User: A phenylalanine sits beside an arginine on a strand of my target, a putative pre-16S rRNA nuclease from the Parcubacteria group. I have a nanobody designed against that site.

Target: MVILGLDYGDRYVGVALTDPDGEFTYRFGTIDQKRDDVLEEVQILIEEESVKKIVVGMPQGLRANETEQTQKTRAFVERLREEFGDTIELAEQTEIFSSAEARRIIEEEGGRKEEEHAEAARLVLESYIKKEIIKK

Starting nanobody: QVQLQESGGGLVQPGGSLRLSCIASGRTDSINNMGWFRQVPGKERTFVSGIEWGSGSTYYVNSVKGRFTISRDRAKNTVYLQMNSLKPEDTAVYYCAARLLGTVRSYWGQGTQVTVSS

A model of the two together, with the target as the first chain:
């Protein structure tokens, strides 16, 4: 099955996908929320890529006030559930330093900021898949 | 906003090689990534290979790793797919795709037929 990975932020949403067999993950792109509605873009991805599951990275905060991004991300997940929850399975993947790790990777490759968001989504998706394999 | 033109398809024997090209025109200064997909009649279009326009990082589906090589020439706004050790199961219409910065919507070429047959 194709799984969609999302790295939600205030302006940019990073996007990664699995192959149809769920064996590898790849960066797909980034949604600029100042230009496009994120739910509309996710709907297009679901249809065009035959997505069956969405995994959203959940920022790991150790303090309540550090969870502002976590609260925004949970609100986003609730919007996804309201719009797609009848047909798409939703999961959350706790992320620790995924954005910092993605930045390091992209800087070593000489890449652009756009690639950082998508790489963060890919790392979230990769972590999710590894956990699901271990559970079996 | 971006137009894509594929070329390089054709008929080849198993074990042979082909090189696909895709030239982008229009808003090429905003290209984020490009790639190749393929479609067999009666099936959905599937990912083959992709390349990040900035970093040059490459991706391949497992069935083509080691046989196909994607590359880019940013000066010519062109992406290439070198296909070696071709197999009958590689027979498909190959589509070039591009995605621009700030969106996940894809722009598609018209497709080029690759046929691998003995």
């Amino acid at each position: 099955m194709v799984i969609l990975g999302l790295d939600y932020g205030d302006r940019y949403v990073g996007v990664a996908l699995t192959d149809p067999d769920g064996e590898f993950t790849y960066r797909f792109g980034t949604i600029d929320q100042k230009r496009d509605d994120v739910l509309e873009e996710v709907q297009i991805l679901i249809e065009e890529e035959s997505v069956k599951k969405i995994v959203v990275g959940m920022p790991q905060g150790l303090r309540a006030n550090e969870t502002e991004q976590t609260q925004k991300t949970r609100a986003f997940v609730e919007r996804l559930r309201e719009e797609f929850g009848d047909t798409i399975e939703l999961a959350e993947q706790t992320e620790i330093f995924s954005s910092a790790e993605a930045r390091r990777i992209i800087e070593e490759e000489g890449g652009r900021k756009e690639e950082e968001h998508a790489e963060a989504a890919r790392l979230v998706l990769e972590s999710y898949i590894k956990k699901e394999i271990i559970k079996k | 906003q971006v137009q894509l033109q594929e070329s390089g398809g054709g008929l080849v024997q198993p074990g042979g090689s082909l090189r696909l090209s895709c030239i982008a025109s229009g808003r090429t200064d905003s290209i984020n990534n490009m790639g190749w997909f393929r479609q067999v009649p009666g099936k959905e279009r599937t990912f083959v290979s992709g390349i990040e326009w900035g970093s040059g990082s490459t991706y391949y589906v497992n069935s083509v790793k080691g046989r196909f090589t994607i590359s880019r020439d940013r000066a010519k706004n062109t992406v290439y797919l070198q296909m070696n050790s071709l197999k009958p199961e590689d027979t498909a219409v190959y589509y070039c795709a591009a995605r621009l910065l700030g969106t996940v919507r894809s722009y598609w070429g018209q497709g080029t037929q690759v046929t691998v047959s003995s």

Is R to E at position 105 of the binder an improvement?

Reply: Every structure and outcome here is computed rather than measured, with each effect judged by comparing predicted interfaces. No, this one is a predicted step backward. R105, in CDR3, lies against the target's helix residues E41 and I44 and forms a salt bridge with E41. The variant has no reliable pose, plausibly because two negative charges would now face each other.

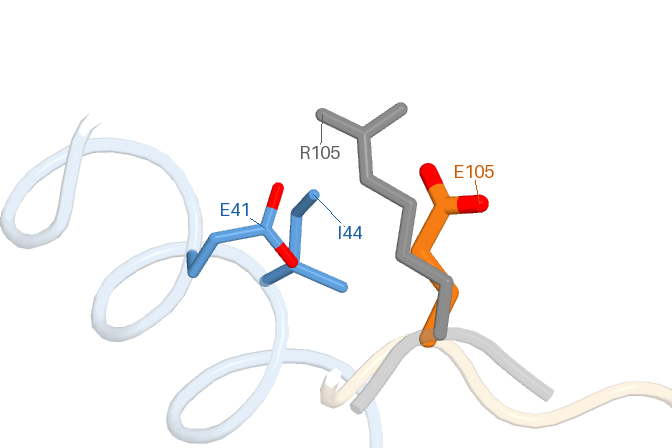
R to E at position 105, with the old side chain in gray, the new one in orange, and target E41 and I44 in blue. Each close-up shows one of several predicted models, with close polar atoms joined by dashes; only those that persist from model to model count as bonds in the text.

User: Does R to H at position 99 compromise recognition of the target?

Reply: Yes, predicted recognition is compromised. R99, also in CDR3, rests against the target's phenylalanine, F28. Histidine is shorter and mostly neutral, so it may not reproduce that contact, though its placement is uncertain.

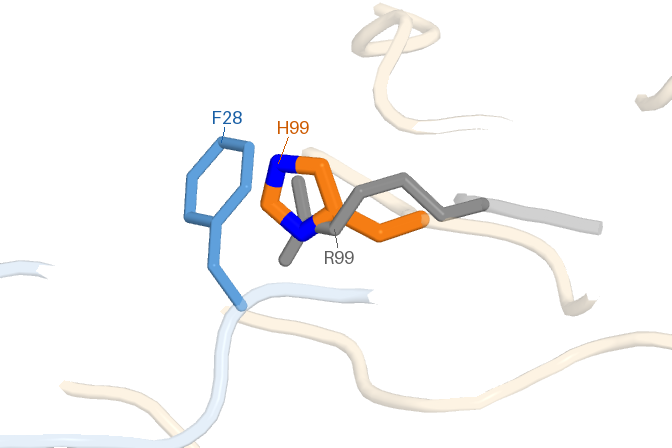
R to H at position 99, with target F28.

User: Does S to D at position 57 make it bind more tightly?

Reply: No, predicted binding is weaker. S57 in CDR2 hydrogen bonds to target E109. The variant cannot be placed with confidence, but aspartate would replace a hydrogen bond donor with a charge likely to repel E109.

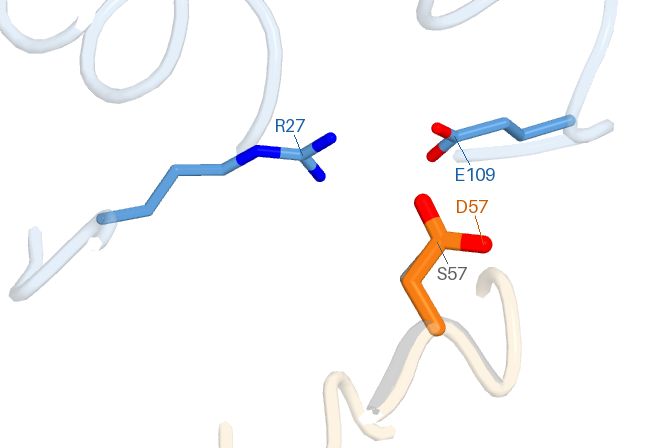
S to D at position 57, overlaid on the earlier pose, with target R27 and E109.

User: Do S to K at position 55, S to W at position 57 and R to G at position 99 together hurt binding?

Reply: Yes, they are predicted to hurt it. Both CDR2 serines contact target E109, and S55 also hydrogen bonds to target E115. Larger side chains may crowd that spot, while glycine removes the side chain that meets target F28. No dependable pose emerges, and the effects cannot be separated.

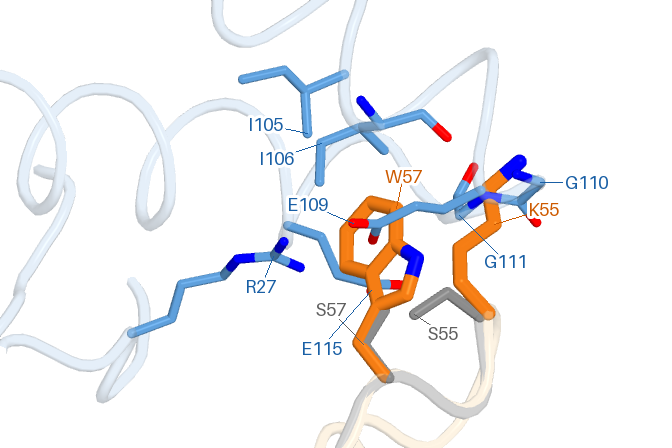
S to K at position 55 and S to W at position 57, overlaid on the earlier pose, with target R27, E109 and E115.

User: Would I regret ordering R to Y at position 105?

Reply: Probably, since modelled binding gets worse and the pose is unresolved. Tyrosine cannot form a salt bridge with target E41. Both an acidic and a neutral replacement lose, which suggests that the positive charge matters.

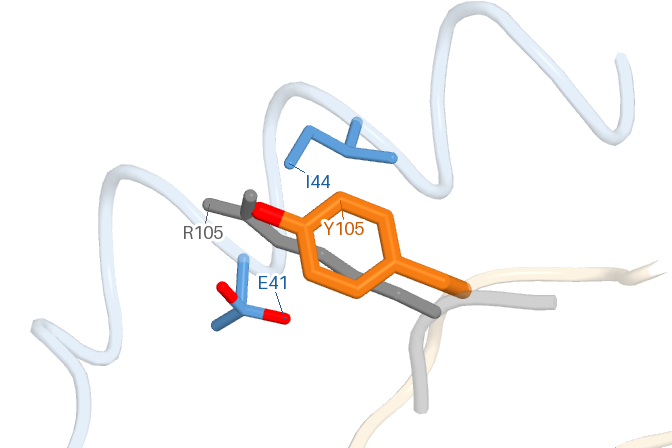
R to Y at position 105, with target E41 and I44.

User: Is a variant with S to Q at position 55, Y to F at position 59 and G to V at position 102 an improvement?

Reply: No, it is computed to be a step backward. Y59 in CDR2 lies against target Y26 and R27 and hydrogen bonds to R27, while G102 in CDR3 pairs with the backbone of target D32. Losing the tyrosine hydroxyl, stiffening the loop or disturbing the bonds from S55 to target E115 could each contribute, but the new contacts are unknown.

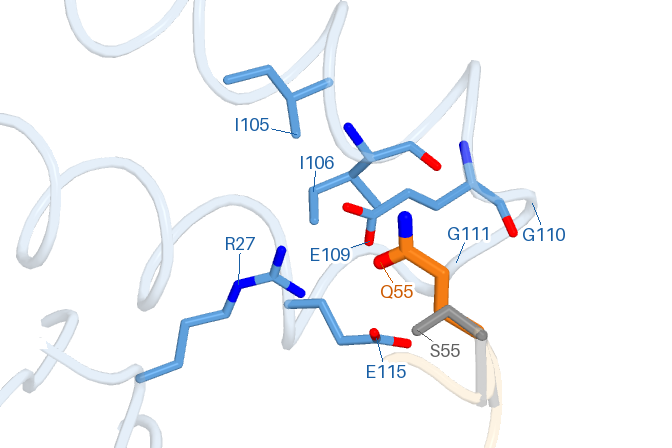
S to Q at position 55, overlaid on the earlier pose, with target R27, E109 and E115.

User: Do E to Y at position 52, G to R at position 102 and V to R at position 104 compromise recognition?

Reply: Yes, recognition is expected to suffer. V104 in CDR3 nestles into a largely hydrophobic patch including target V15, F28, I31 and L45, probably a poor home for arginine. Without a trustworthy pose, though, I cannot rule out harm at position 102 or at position 52, where glutamate lies against target R27 and E115.

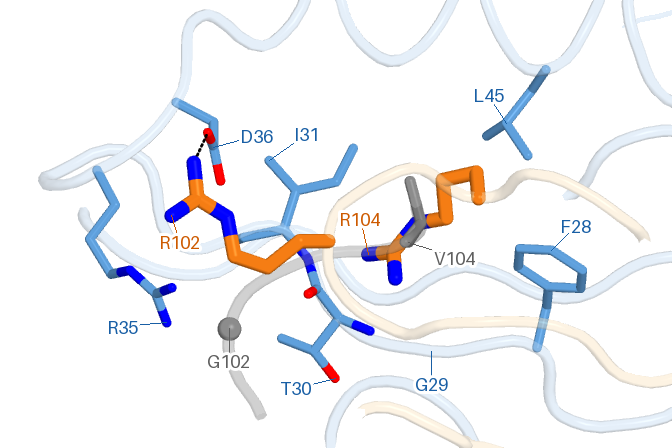
V to R at position 104 and G to R at position 102, with target F28, I31, R35 and L45.

User: With I to Y at position 31, N to S at position 32 and L to K at position 101, does the nanobody bind more tightly?

Reply: No, modelled binding is weaker, so the starting sequence remains the best design so far. In CDR1, the binder's I31 makes a backbone hydrogen bond to target R112, and N32 grazes target G29. L101 in CDR3 rests on target E114 and makes a backbone hydrogen bond to target R35. Lysine might seem suited to E114, but the variant has no clear pose, and these contacts do not explain the loss.

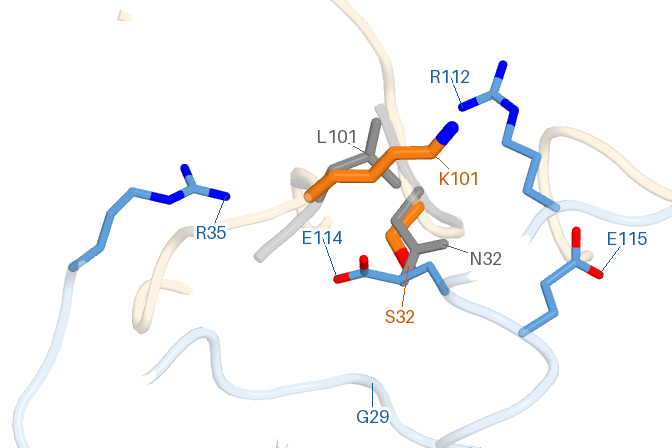
L to K at position 101 and N to S at position 32, overlaid on the earlier pose, with target G29, R35 and E114.

User: Do E to Q at position 52, G to S at position 54 and L to V at position 101 hurt binding?

Reply: No, they are predicted to help, and all three carry forward into the best design so far. Glutamine removes a negative charge near target E115, probably easing repulsion, and hydrogen bonds to the backbone of target R27. S54 also bonds to R27, whereas glycine only brushes target R112 and E115. V101 gives up the backbone bond to target R35 but lies against both E114 and E115.

Elsewhere, the binder's N32 and N33 gain hydrogen bonds to the backbone of target F28 and R27 respectively, and framework N62 gains a backbone bond to target D21. No single mutation can take the credit.

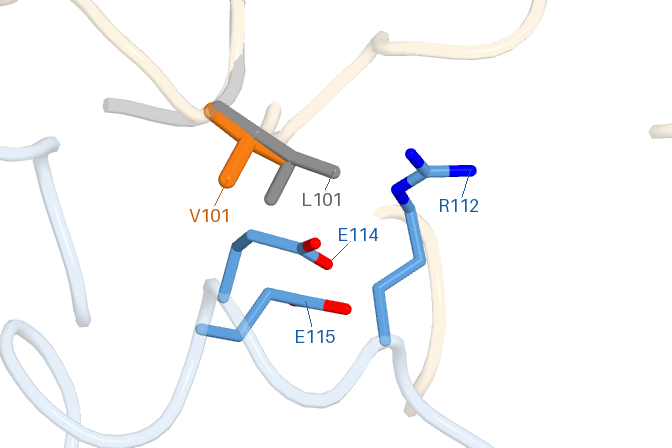
L to V at position 101, with the old binder overlaid on the new pose beside target R112, E114 and E115.

User: On that design, would I regret ordering Y to R at position 59, G to P at position 102 and R to P at position 105?

Reply: Probably, as predicted binding gets far worse. This trial removes the aromatic ring against target Y26 and the salt bridge to target E41. G102 now only skims target T30 and R35, but two prolines could distort CDR3. The resulting arrangement is uncertain.

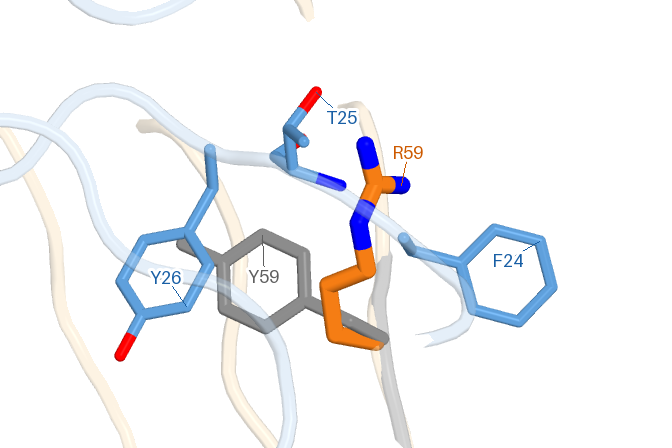
Y to R at position 59, overlaid on the earlier pose, with target F24, T25 and Y26.

User: Do N to Q at position 32, S to Y at position 54 and S to R at position 55 improve on the best design so far?

Reply: No, they are a large predicted step backward. N32 bonds to the backbone of target F28, S54 bonds to target R27, and S55 sits against target E109. Every replacement is larger, so crowding is a reasonable guess, with no firm pose to confirm it.

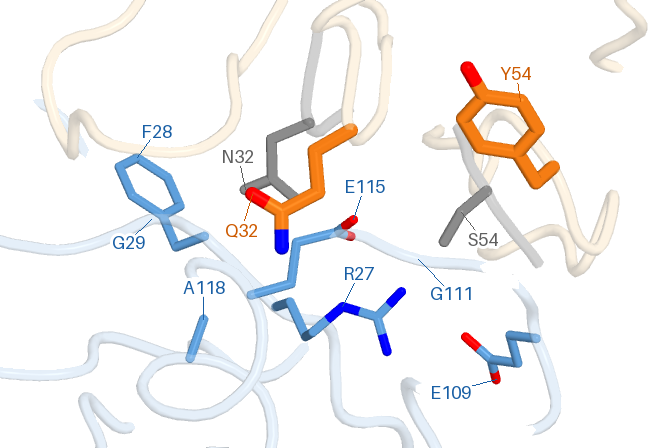
N to Q at position 32 and S to Y at position 54, with target R27, F28 and E109.

User: Does R to S at position 99 compromise recognition?

Reply: Yes, computed recognition is badly compromised. In the best design so far, R99 both rests on target F28 and forms a salt bridge with target E49. Serine has neither the reach nor the charge, which may be why no convincing complex emerges.

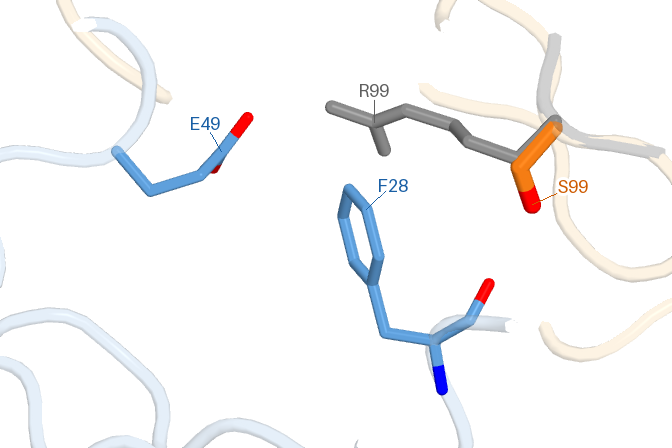
R to S at position 99, overlaid on the earlier pose, with target F28 and E49.

User: Does R to I at position 99 give tighter binding?

Reply: No, predicted binding is far weaker, and the pose is in doubt. Isoleucine could offer target F28 a hydrophobic surface but cannot pair with target E49. Taken with histidine and serine, this suggests the position needs arginine's combination of length and charge.

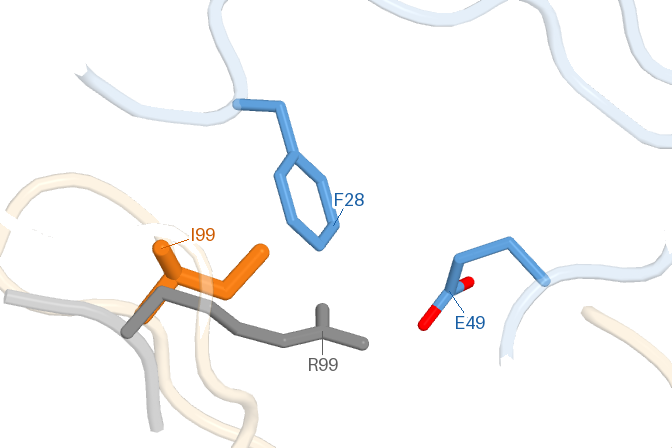
R to I at position 99, with target F28 and E49.

User: Do Q to G at position 52, Y to R at position 59 and T to P at position 103 hurt binding?

Reply: Yes, they are expected to hurt it greatly. The side chains that meet target R27 and Y26 are both replaced. T103 in CDR3 pairs backbone to backbone with target T30, and proline, lacking an amide hydrogen, could disrupt that pairing. The variant cannot be reliably positioned, so the cause stays open.

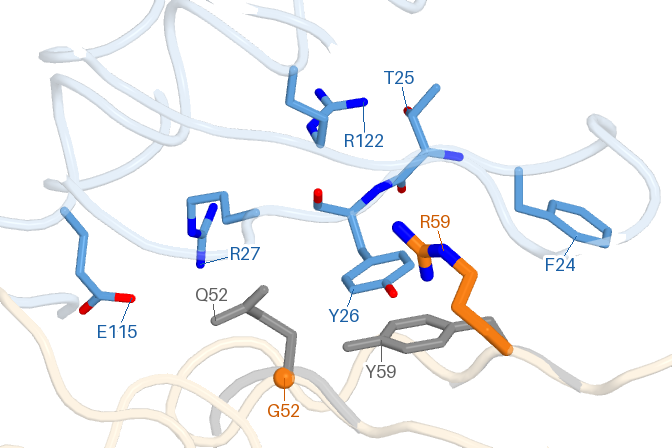
Y to R at position 59 and Q to G at position 52, overlaid on the earlier pose, with target Y26, R27 and E115.

User: Is G to D at position 102 something I'd regret ordering?

Reply: No, it improves predicted binding and joins the best design so far. Where glycine makes only glancing contact with target T30 and R35, D102 makes a backbone hydrogen bond to R35, and neighboring V101 gains one to T30. Aspartate may steady the loop, and its charge may suit the nearby arginine, although no salt bridge appears.

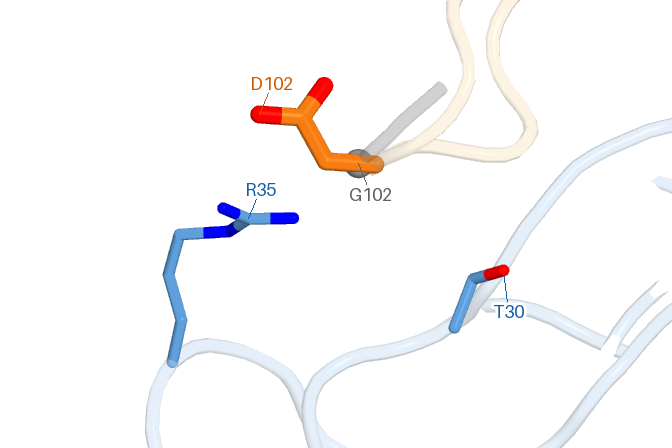
G to D at position 102, with target T30 and R35.

User: Is a variant with Q to E at position 52, S to N at position 54 and T to S at position 103 an improvement on that?

Reply: No, the prediction is a large step backward, with no settled pose. Q52 lies against target R27, and glutamate may bring back repulsion from target E115. Asparagine may not fit where S54 now bonds to both target R27 and E109, and serine may support the backbone pairing with target T30 less well. This trial isolates none of them.

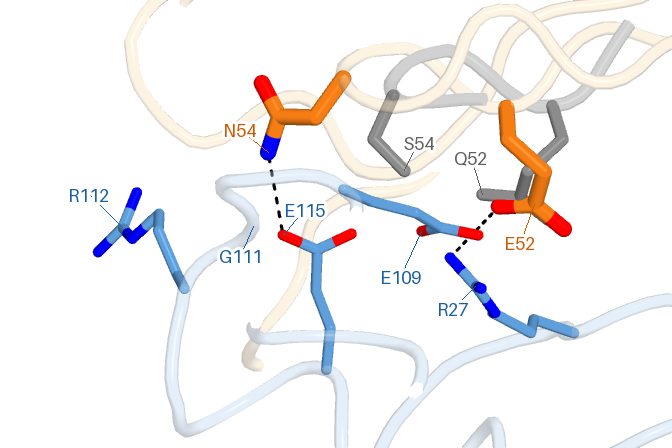
S to N at position 54 and Q to E at position 52, with target R27, E109 and E115.

User: Which design is best overall?

Reply: It is the one combining E to Q at position 52, G to S at position 54, L to V at position 101 and G to D at position 102, numbered sequentially along the chain as throughout. Its predicted binding is far better than the starting design's, with moderate confidence in the interface.

Final nanobody: QVQLQESGGGLVQPGGSLRLSCIASGRTDSINNMGWFRQVPGKERTFVSGIQWSSGSTYYVNSVKGRFTISRDRAKNTVYLQMNSLKPEDTAVYYCAARLVDTVRSYWGQGTQVTVSS

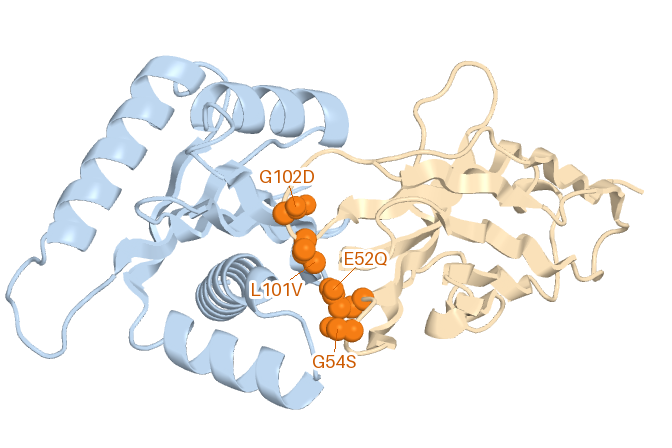
The final complex, with the target in pale blue, the binder in pale orange and the mutated side chains as orange spheres.

User: What does this target want from a binder?

Reply: The predictions favor a CDR3 that follows the target's strand, with backbone hydrogen bonds from V101 and T103 to target T30 and from D102 to target R35. A compact hydrophobic side chain at position 104 covers the patch around target F28, while arginines at 99 and 105 pair with target E49 and E41. Those arginines and D102 have the clearest support, from single mutations.

Around target R27 and E109, the predictions favor neutral polar residues: asparagines at 32 and 33, glutamine at 52 and small serines at 54 and 55. An aromatic residue at 59 meets target F24 and Y26. These preferences rest on contacts and combined mutations, so they are less certain.

The predictions argue against replacing either arginine or placing acids beside the target's glutamates and, more tentatively, against bulk at the CDR2 serines, charge at position 104 and prolines in CDR3.